# A minibinder against a Chlorovirus ankyrin repeat protein

The starting design, a 93-residue minibinder, lays its strands across helices of the target, an ankyrin repeat protein from Chlorovirus. All structures and outcomes here come from computation, not from measurement.

Target: MTNTLTDKMSSSYMYSIERKFDLLLMAIIHRIDNNMSTDNWFEQGFKMIEKYPSLLEVSTPVYKVSTGNVPYDFLDICALYHTDFPSIADKFEGIHRSTRPMIDVLMNEDISRAKMLLRHGFEIVKDCGYCIYCKHDERFNRGELDLIDLLIEHKKYESIKFIKEVISEETLLKRDVEYRGKYMYDRLMNIF

Starting design: MRLPALLLIKNDDDGEVELEAAEVDVDEGDVEDLDDEDDEDRILVEVDLELLGRDYTVNVVVGEDDEEEFIERLEAKLRELVGKPVQIIFFGE

Backbone model:
């Protein structure tokens, strides 16, 4: 359901550049969902960002029936869906990498893309609260359950195996100051 | 010219807005049947698109470089042909 679009049912000539970009992101997701080419849409997105760099802050809701919507920005969408992200990664130099693309890729067990995202500054972090898979699940939102719990609940065993190969205790401890990082790492090592 | 566009279609059955992200062919031509000086700045725009599994060809006569008039007339024609309110957003130039 895309109820936010009802508020956008005005003449297209009335849209601000930010609204047009939000709609462009939504169109890319729609074409991805329907297995249609996105090359021309990504190209237009890069042209618009070149002219208006602040559009990098614009997001569009990505909807799942069970959890509602979560805002994704252009970098998230490129990281998830652009067929050649390494070739465009320099366009996002200095831009904050959210946790959303890595969580999605791990939930889909796309290990090849997970490896690519690691090389381009996306990180595996324990906190997955308010992500598109656990929005409205207070156990995750309150930090009682973490990314490993999410992957176990959904039986994403190839992703868990991958995390065990690439993550270090030091990396987890730095991110989850002394309390939760060590807990996550110990649990990960005891699953298999 | 083929442009990426998003079409917003209001469904009568549930009041929901349906999305179609389509590549739309837009071609400009001359208008030979206009006969005053204001009409010398007018162009015929042919728009070809696939929407909801059907192919449509829409022709509108608009002022040169008048994007507002183009969109308004195109949306009006699409509403007639589709039988539902349609809004179109182009992402190219």
């Amino acid at each position: 359901m895309t109820n936010t679009l009802t508020d956008k049912m005005s003449s297209s000539y009335m849209y601000s550049i930010e609204r047009k970009f939000d709609l462009l992101l939504m169109a890319i997701i729609h074409r991805i969902d329907n297995n249609m080419s996105t090359d021309n849409w990504f190209e237009q997105g890069f042209k618009m960002i070149e002219k208006y760099p602040s559009l990098l802050e614009v997001s569009t809701p990505v909807y799942k029936v069970s959890t509602g919507n979560v805002p994704y920005d252009f970098l998230d969408i490129c990281a998830l869906y652009h067929t050649d992200f390494p070739s465009i990664a320099d366009k996002f130099e200095g831009i904050h990498r959210s946790t959303r693309p890595m969580i999605d890729v791990l939930m889909n067990e796309d290990i090849s893309r997970a490896k690519m995202l690691l090389r381009h500054g996306f990180e595996i972090v324990k906190d997955c609260g308010y992500c598109i898979y656990c929005k409205h699940d207070e156990r995750f939102n309150r930090g009682e359950l973490d990314l490993i719990d999410l992957l176990i609940e959904h039986k994403k065993y190839e992703s868990i195996k991958f995390i065990k190969e690439v993550i270090s205790e030091e990396t987890l401890l730095k991110r989850d100051v002394e309390y939760r990082g060590k807990y996550m790492y110990d649990r990960l090592m005891n699953i298999f | 010219m083929r442009l990426p566009a998003l079409l917003l279609i209001k469904n009568d059955d549930d009041g929901e807005v349906e999305l179609e992200a389509a590549e739309v062919d837009v071609d400009e031509g001359d208008v030979e049947d206009l006969d005053d000086e204001d009409d010398e700045d007018r162009i015929l725009v042919e728009v070809d698109l696939e929407l909801l599994g059907r192919d449509y060809t829409v022709n509108v006569v608009v002022g040169e470089d008048d994007e507002e008039e183009f969109i308004e007339r195109l949306e009006a024609k699409l509403r007639e042909l589709v039988g539902k309110p349609v809004q179109i957003i182009f992402f190219g130039e």

Binder strands 1 and 5 meet over target Leu23, strand 2 makes backbone hydrogen bonds to target His30 and Arg31, and helix 1 rests against target Tyr13. Each variant is compared with the reference, the best design so far.

## The sheet and its neighboring helix

Q: Binder Pro4, in strand 1, rests against target Asn40, Trp41 and Gln44. What does P4R do?

A: Predicted affinity falls, and no reliable placement emerges. A long, charged side chain may suit the surface around Trp41 poorly.

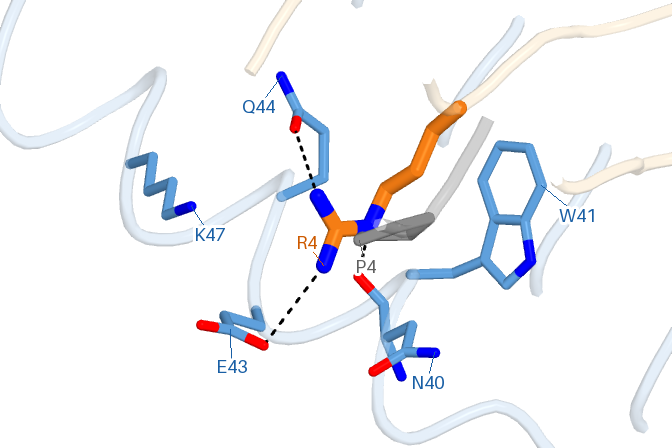
P4R, with the old side chain gray, the new one orange, and target residues including Asn40, Trp41 and Gln44 blue. In every panel, a dashed line is a polar contact in that particular model; a bond that most other predictions lack is treated as absent in the text.

Q: Binder Phe90, in strand 5, only grazes target Lys20. How does F90G fare?

A: It is disfavored by the calculation, and the binder's position becomes uncertain. With so little contact to lose, the likelier cause is that glycine loosens the strand.

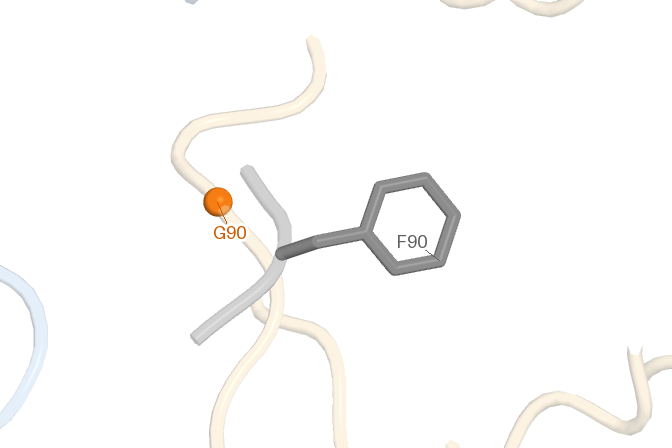
F90G, laid onto the reference pose.

Q: Binder Glu67, in helix 1, has no consistent target contact. What follows from E67D?

A: Predicted affinity rises sharply, making this the reference. Asp67 merely brushes target Tyr13, but the binder shifts: its Ile71 meets Tyr13, its Glu75 hydrogen-bonds to target Ser12, and its Gln87 leans on that serine. The shorter side chain probably acts indirectly.

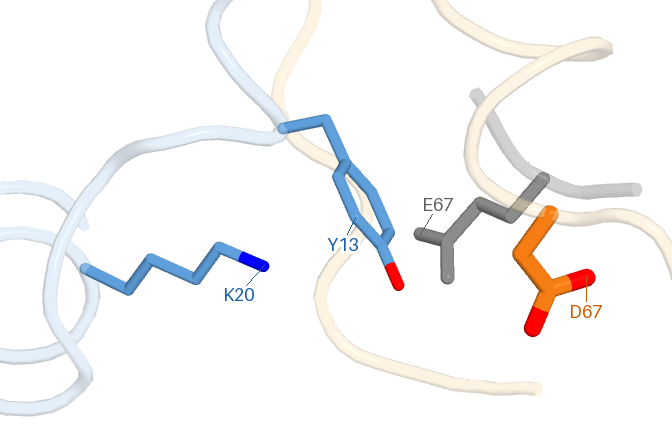
E67D beside target Tyr13 and Lys20.

## Across the strands

Q: Binder Ala21, in strand 2, touches target Ala27 and Arg31, with a backbone hydrogen bond to the latter. Binder Ile89, in strand 5, covers target Ser12, Tyr15 and Leu23. What about A21E with I89L?

A: The pair underperforms badly in silico, leaving no trustworthy pose. Glutamate may crowd a tight spot, or leucine may fit differently from isoleucine; the effects cannot be separated.

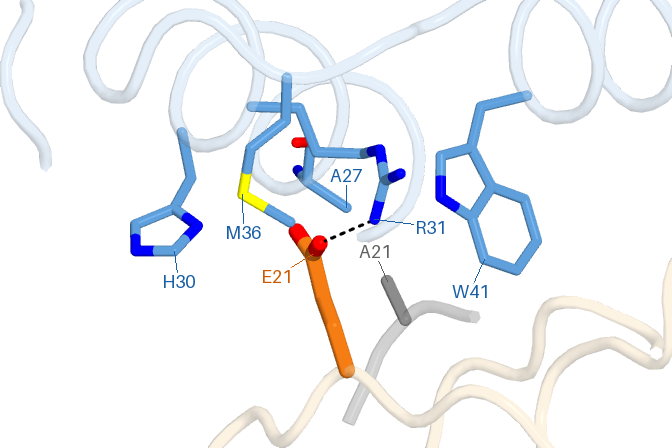
A21E among target Ala27, His30, Arg31 and Trp41.

Q: In strand 5, binder Gln87 touches target Met9, Ser12 and Tyr15, hydrogen-bonding to Tyr15 and the Ser10 backbone. Binder Phe91 contacts target Leu23, Leu24, Trp41 and Gln44. How do Q87R and F91Y fare together?

A: They are strongly disfavored by the calculation, with no dependable placement. Burying tyrosine's hydroxyl beside leucines could be costly, though neither mutation is isolated.

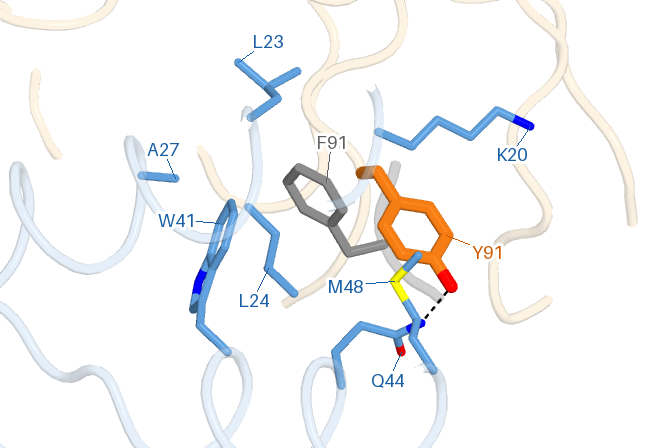
F91Y near target Leu23, Leu24, Trp41 and Gln44.

Q: Suppose Q87R, replacing that same glutamine, comes with P4L, where the binder's proline meets target Asn40, Trp41 and Gln44?

A: This variant outperforms the reference in silico, and both mutations carry forward. Leu4 keeps proline's partners, while Arg87 lies against target Met9 and hydrogen-bonds to its backbone. Binder Glu23 gains a salt bridge to target Arg31 and a hydrogen bond to target Trp41, which binder Ala21 now touches; binder Ile71 leaves target Tyr13. Either mutation could explain the gain, but arginine's acceptance here casts suspicion on F91Y in the previous variant.

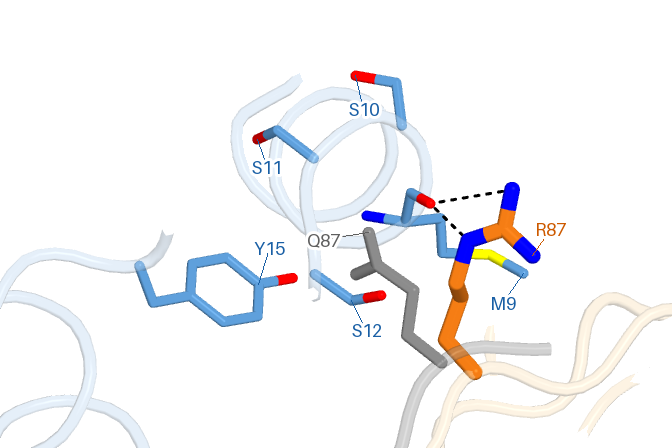
Q87R beside target Met9, Ser10, Ser12 and Tyr15.

## Around target Trp41

Q: Binder Ala5, in strand 1, makes glancing contact with target Trp41. What does A5Q bring?

A: Predicted affinity falls steeply, and the pose becomes unreliable. So slight a contact does not explain the loss.

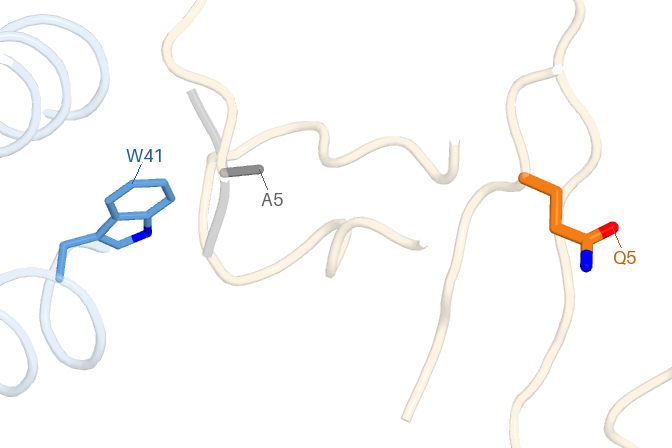
A5Q on the reference pose, near target Trp41.

Q: Binder Leu4 touches target Asn40, Trp41 and Gln44. Binder Glu23, in strand 2, pairs with target Arg31 and both touches and hydrogen-bonds to Trp41. What happens with L4Y and E23L?

A: Together they are predicted to be highly deleterious, yielding no convincing complex. Leucine cannot make glutamate's polar bonds, and tyrosine may be too bulky; either could be responsible.

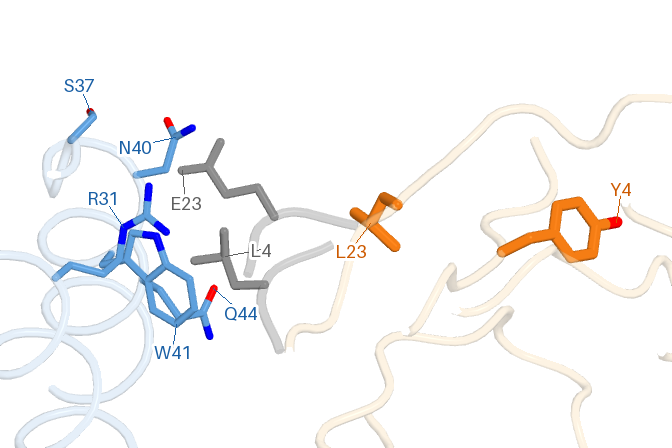
E23L and L4Y on the reference pose, with target Arg31, Asn40, Trp41 and Gln44.

## Around target Leu23

Q: Binder Ile89 now sits against target Tyr15, Lys20 and Leu23. How does I89M compare?

A: It underperforms by a wide margin in silico. The binder shifts, and methionine retains Tyr15 and Leu23 but loses Lys20. Isoleucine's stiff, branched shape may matter beyond its hydrophobicity.

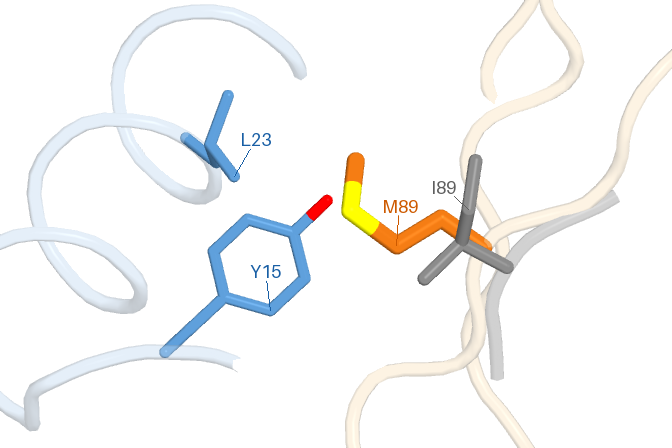
I89M by target Tyr15 and Leu23, with the old binder laid onto the new pose.

Q: Binder Leu6, in strand 1, contacts target Leu23 and Ala27. What does L6V do?

A: It is predicted to be beneficial and joins the reference. Val6 keeps only Leu23; binder Glu20 gains a hydrogen bond to target His30, and binder Phe91 leaves target Trp41. Valine suits strands, and its smaller size may let the sheet settle better.

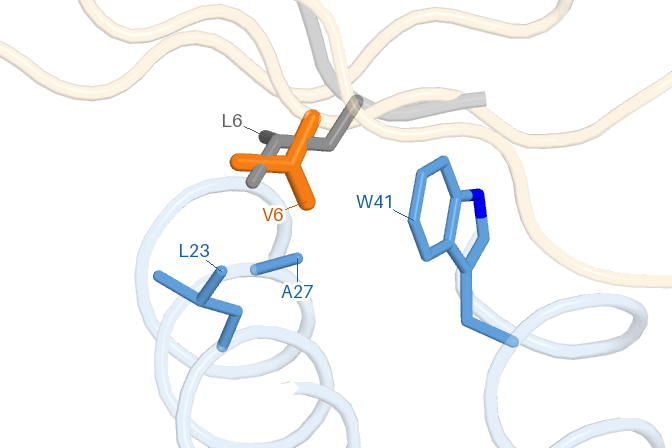
L6V near target Leu23, Ala27 and Trp41.

## From the target's N-terminus across its helices

Q: Binder Val17, in strand 2, skims target Thr2, while binder Ile89 meets target Tyr15, Lys20 and Leu23. What follows from V17S with I89S?

A: The calculation strongly disfavors them and cannot place the binder reliably. Losing isoleucine's nonpolar contacts is a plausible cause, although V17S may contribute.

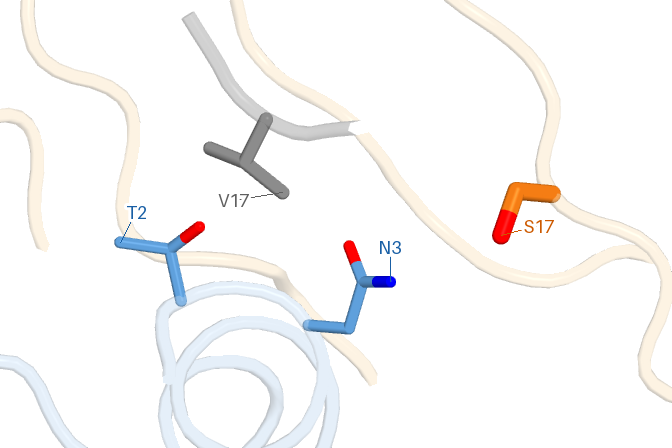
V17S on the reference pose, beside target Thr2 and Asn3.

Q: Binder Glu16, in strand 2, grazes target Asn3, and binder Asp67 now lacks a consistent partner. What about E16D with D67A?

A: The pair is predicted to be roughly neutral, so the reference stays. Asp16 has no lasting contact, while Ala67 meets target Lys8 and Met9 in a shifted pose. Binder Met1, Asp65 and Phe70 reach target Thr6, Thr4 and Met9 respectively, and binder Glu68 leaves target Tyr13. Gains and losses may cancel.

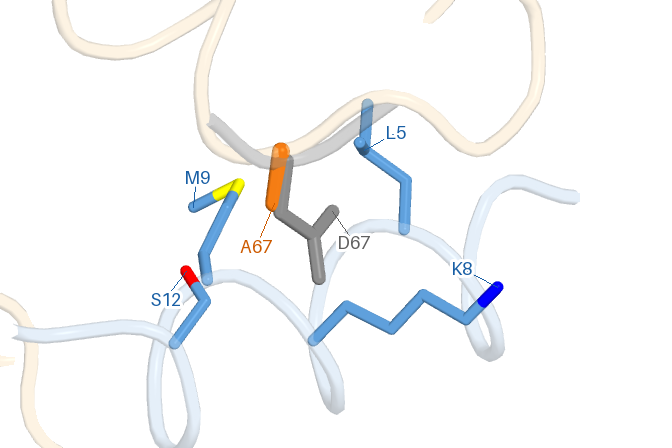
D67A near target Lys8 and Met9, with the old binder laid onto the new pose.

Q: Binder Phe91 lies among target Lys20, Leu23, Leu24, Gln44 and Met48. How does F91Q fare?

A: Predicted affinity falls sharply, with no clear docking position. Polar glutamine probably cannot replace an aromatic ring in this largely nonpolar patch.

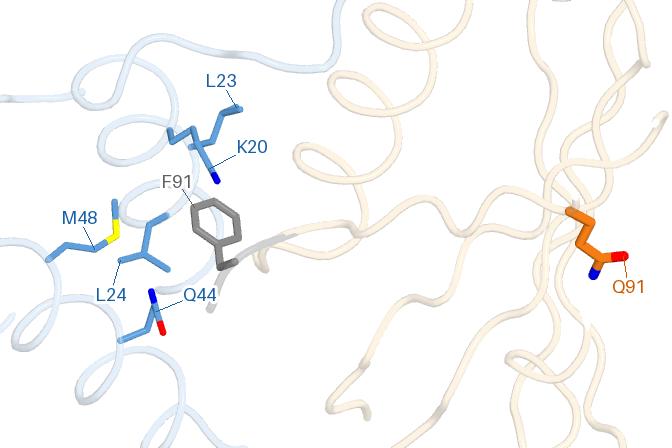
F91Q on the reference pose, among target Leu23, Leu24 and Met48.

Q: Binder Leu4 contacts target Asn40, Trp41 and Gln44; binder Glu75, in helix 1, now has no regular partner. What do L4N and E75K do?

A: They greatly underperform in silico, leaving the pose unresolved. Asparagine may cover Trp41 poorly, but the charge reversal could also matter.

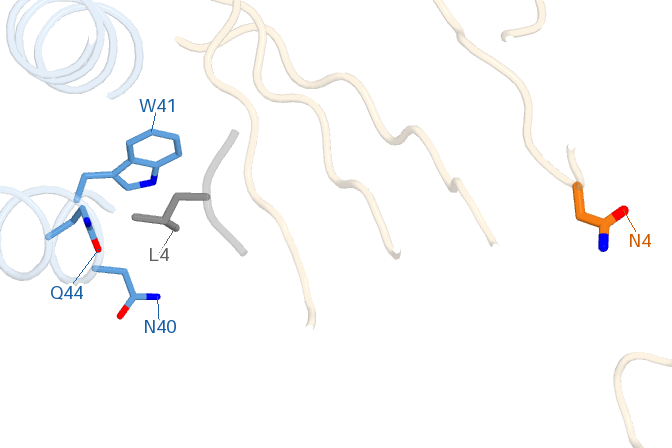
L4N on the reference pose, with target Asn40, Trp41 and Gln44.

Q: What if binder Phe91, against target Lys20, Leu23, Leu24, Gln44 and Met48, gets a larger ring through F91W?

A: The mutation is predicted to be severely deleterious. The binder shifts, and Trp91 holds no stable contact. Binder Val6, Glu20 and Ile89 lose target Leu23, His30 and Lys20 respectively, suggesting that the ring does not fit.

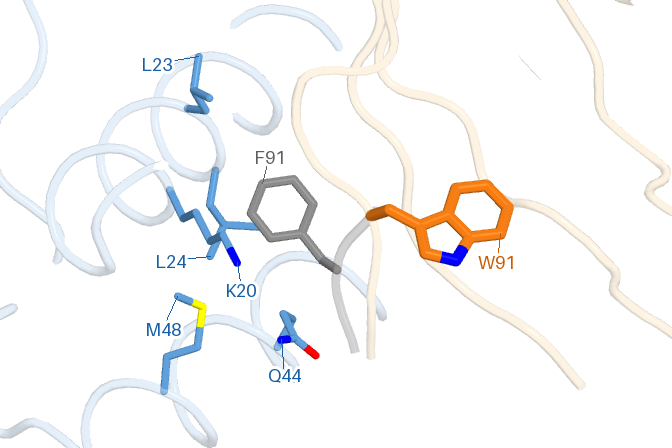
F91W with target Lys20, Leu23, Leu24, Gln44 and Met48.

## The whole interface

The best design carries P4L, L6V, E67D and Q87R. It far outperforms the start in silico, and its interface is predicted with confidence.

Final design: MRLLAVLLIKNDDDGEVELEAAEVDVDEGDVEDLDDEDDEDRILVEVDLELLGRDYTVNVVVGEDDDEEFIERLEAKLRELVGKPVRIIFFGE

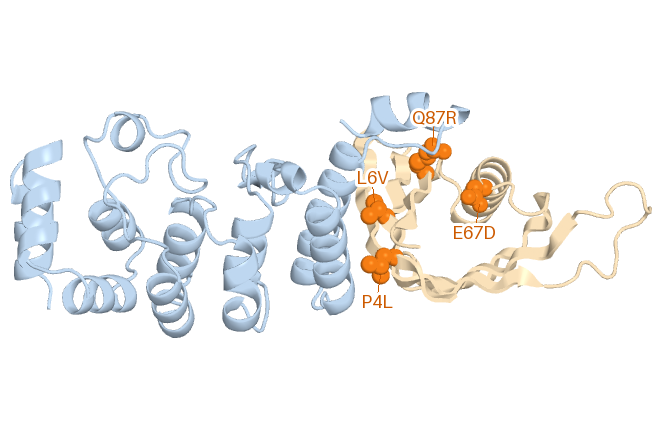
The final complex, with the target pale blue, the binder pale orange, and side chains that differ from the start as orange spheres.

The predictions favor a closely fitted nonpolar center over target Leu23: valine at binder position 6, isoleucine at 89 and phenylalanine at 91. Around it, they favor binder Leu4 against target Trp41 together with binder Arg87 at target Met9, and aspartate at binder position 67, apparently for an indirect reason. They also support keeping the binder's small Ala21 and acidic Glu23 beside target Arg31, though neither is tested alone.

The calculations argue against methionine at binder position 89, polar or larger side chains at 91, and arginine at 4. They also discourage glutamine at 5 and glycine at 90, where sparse contact does not make a residue free to change.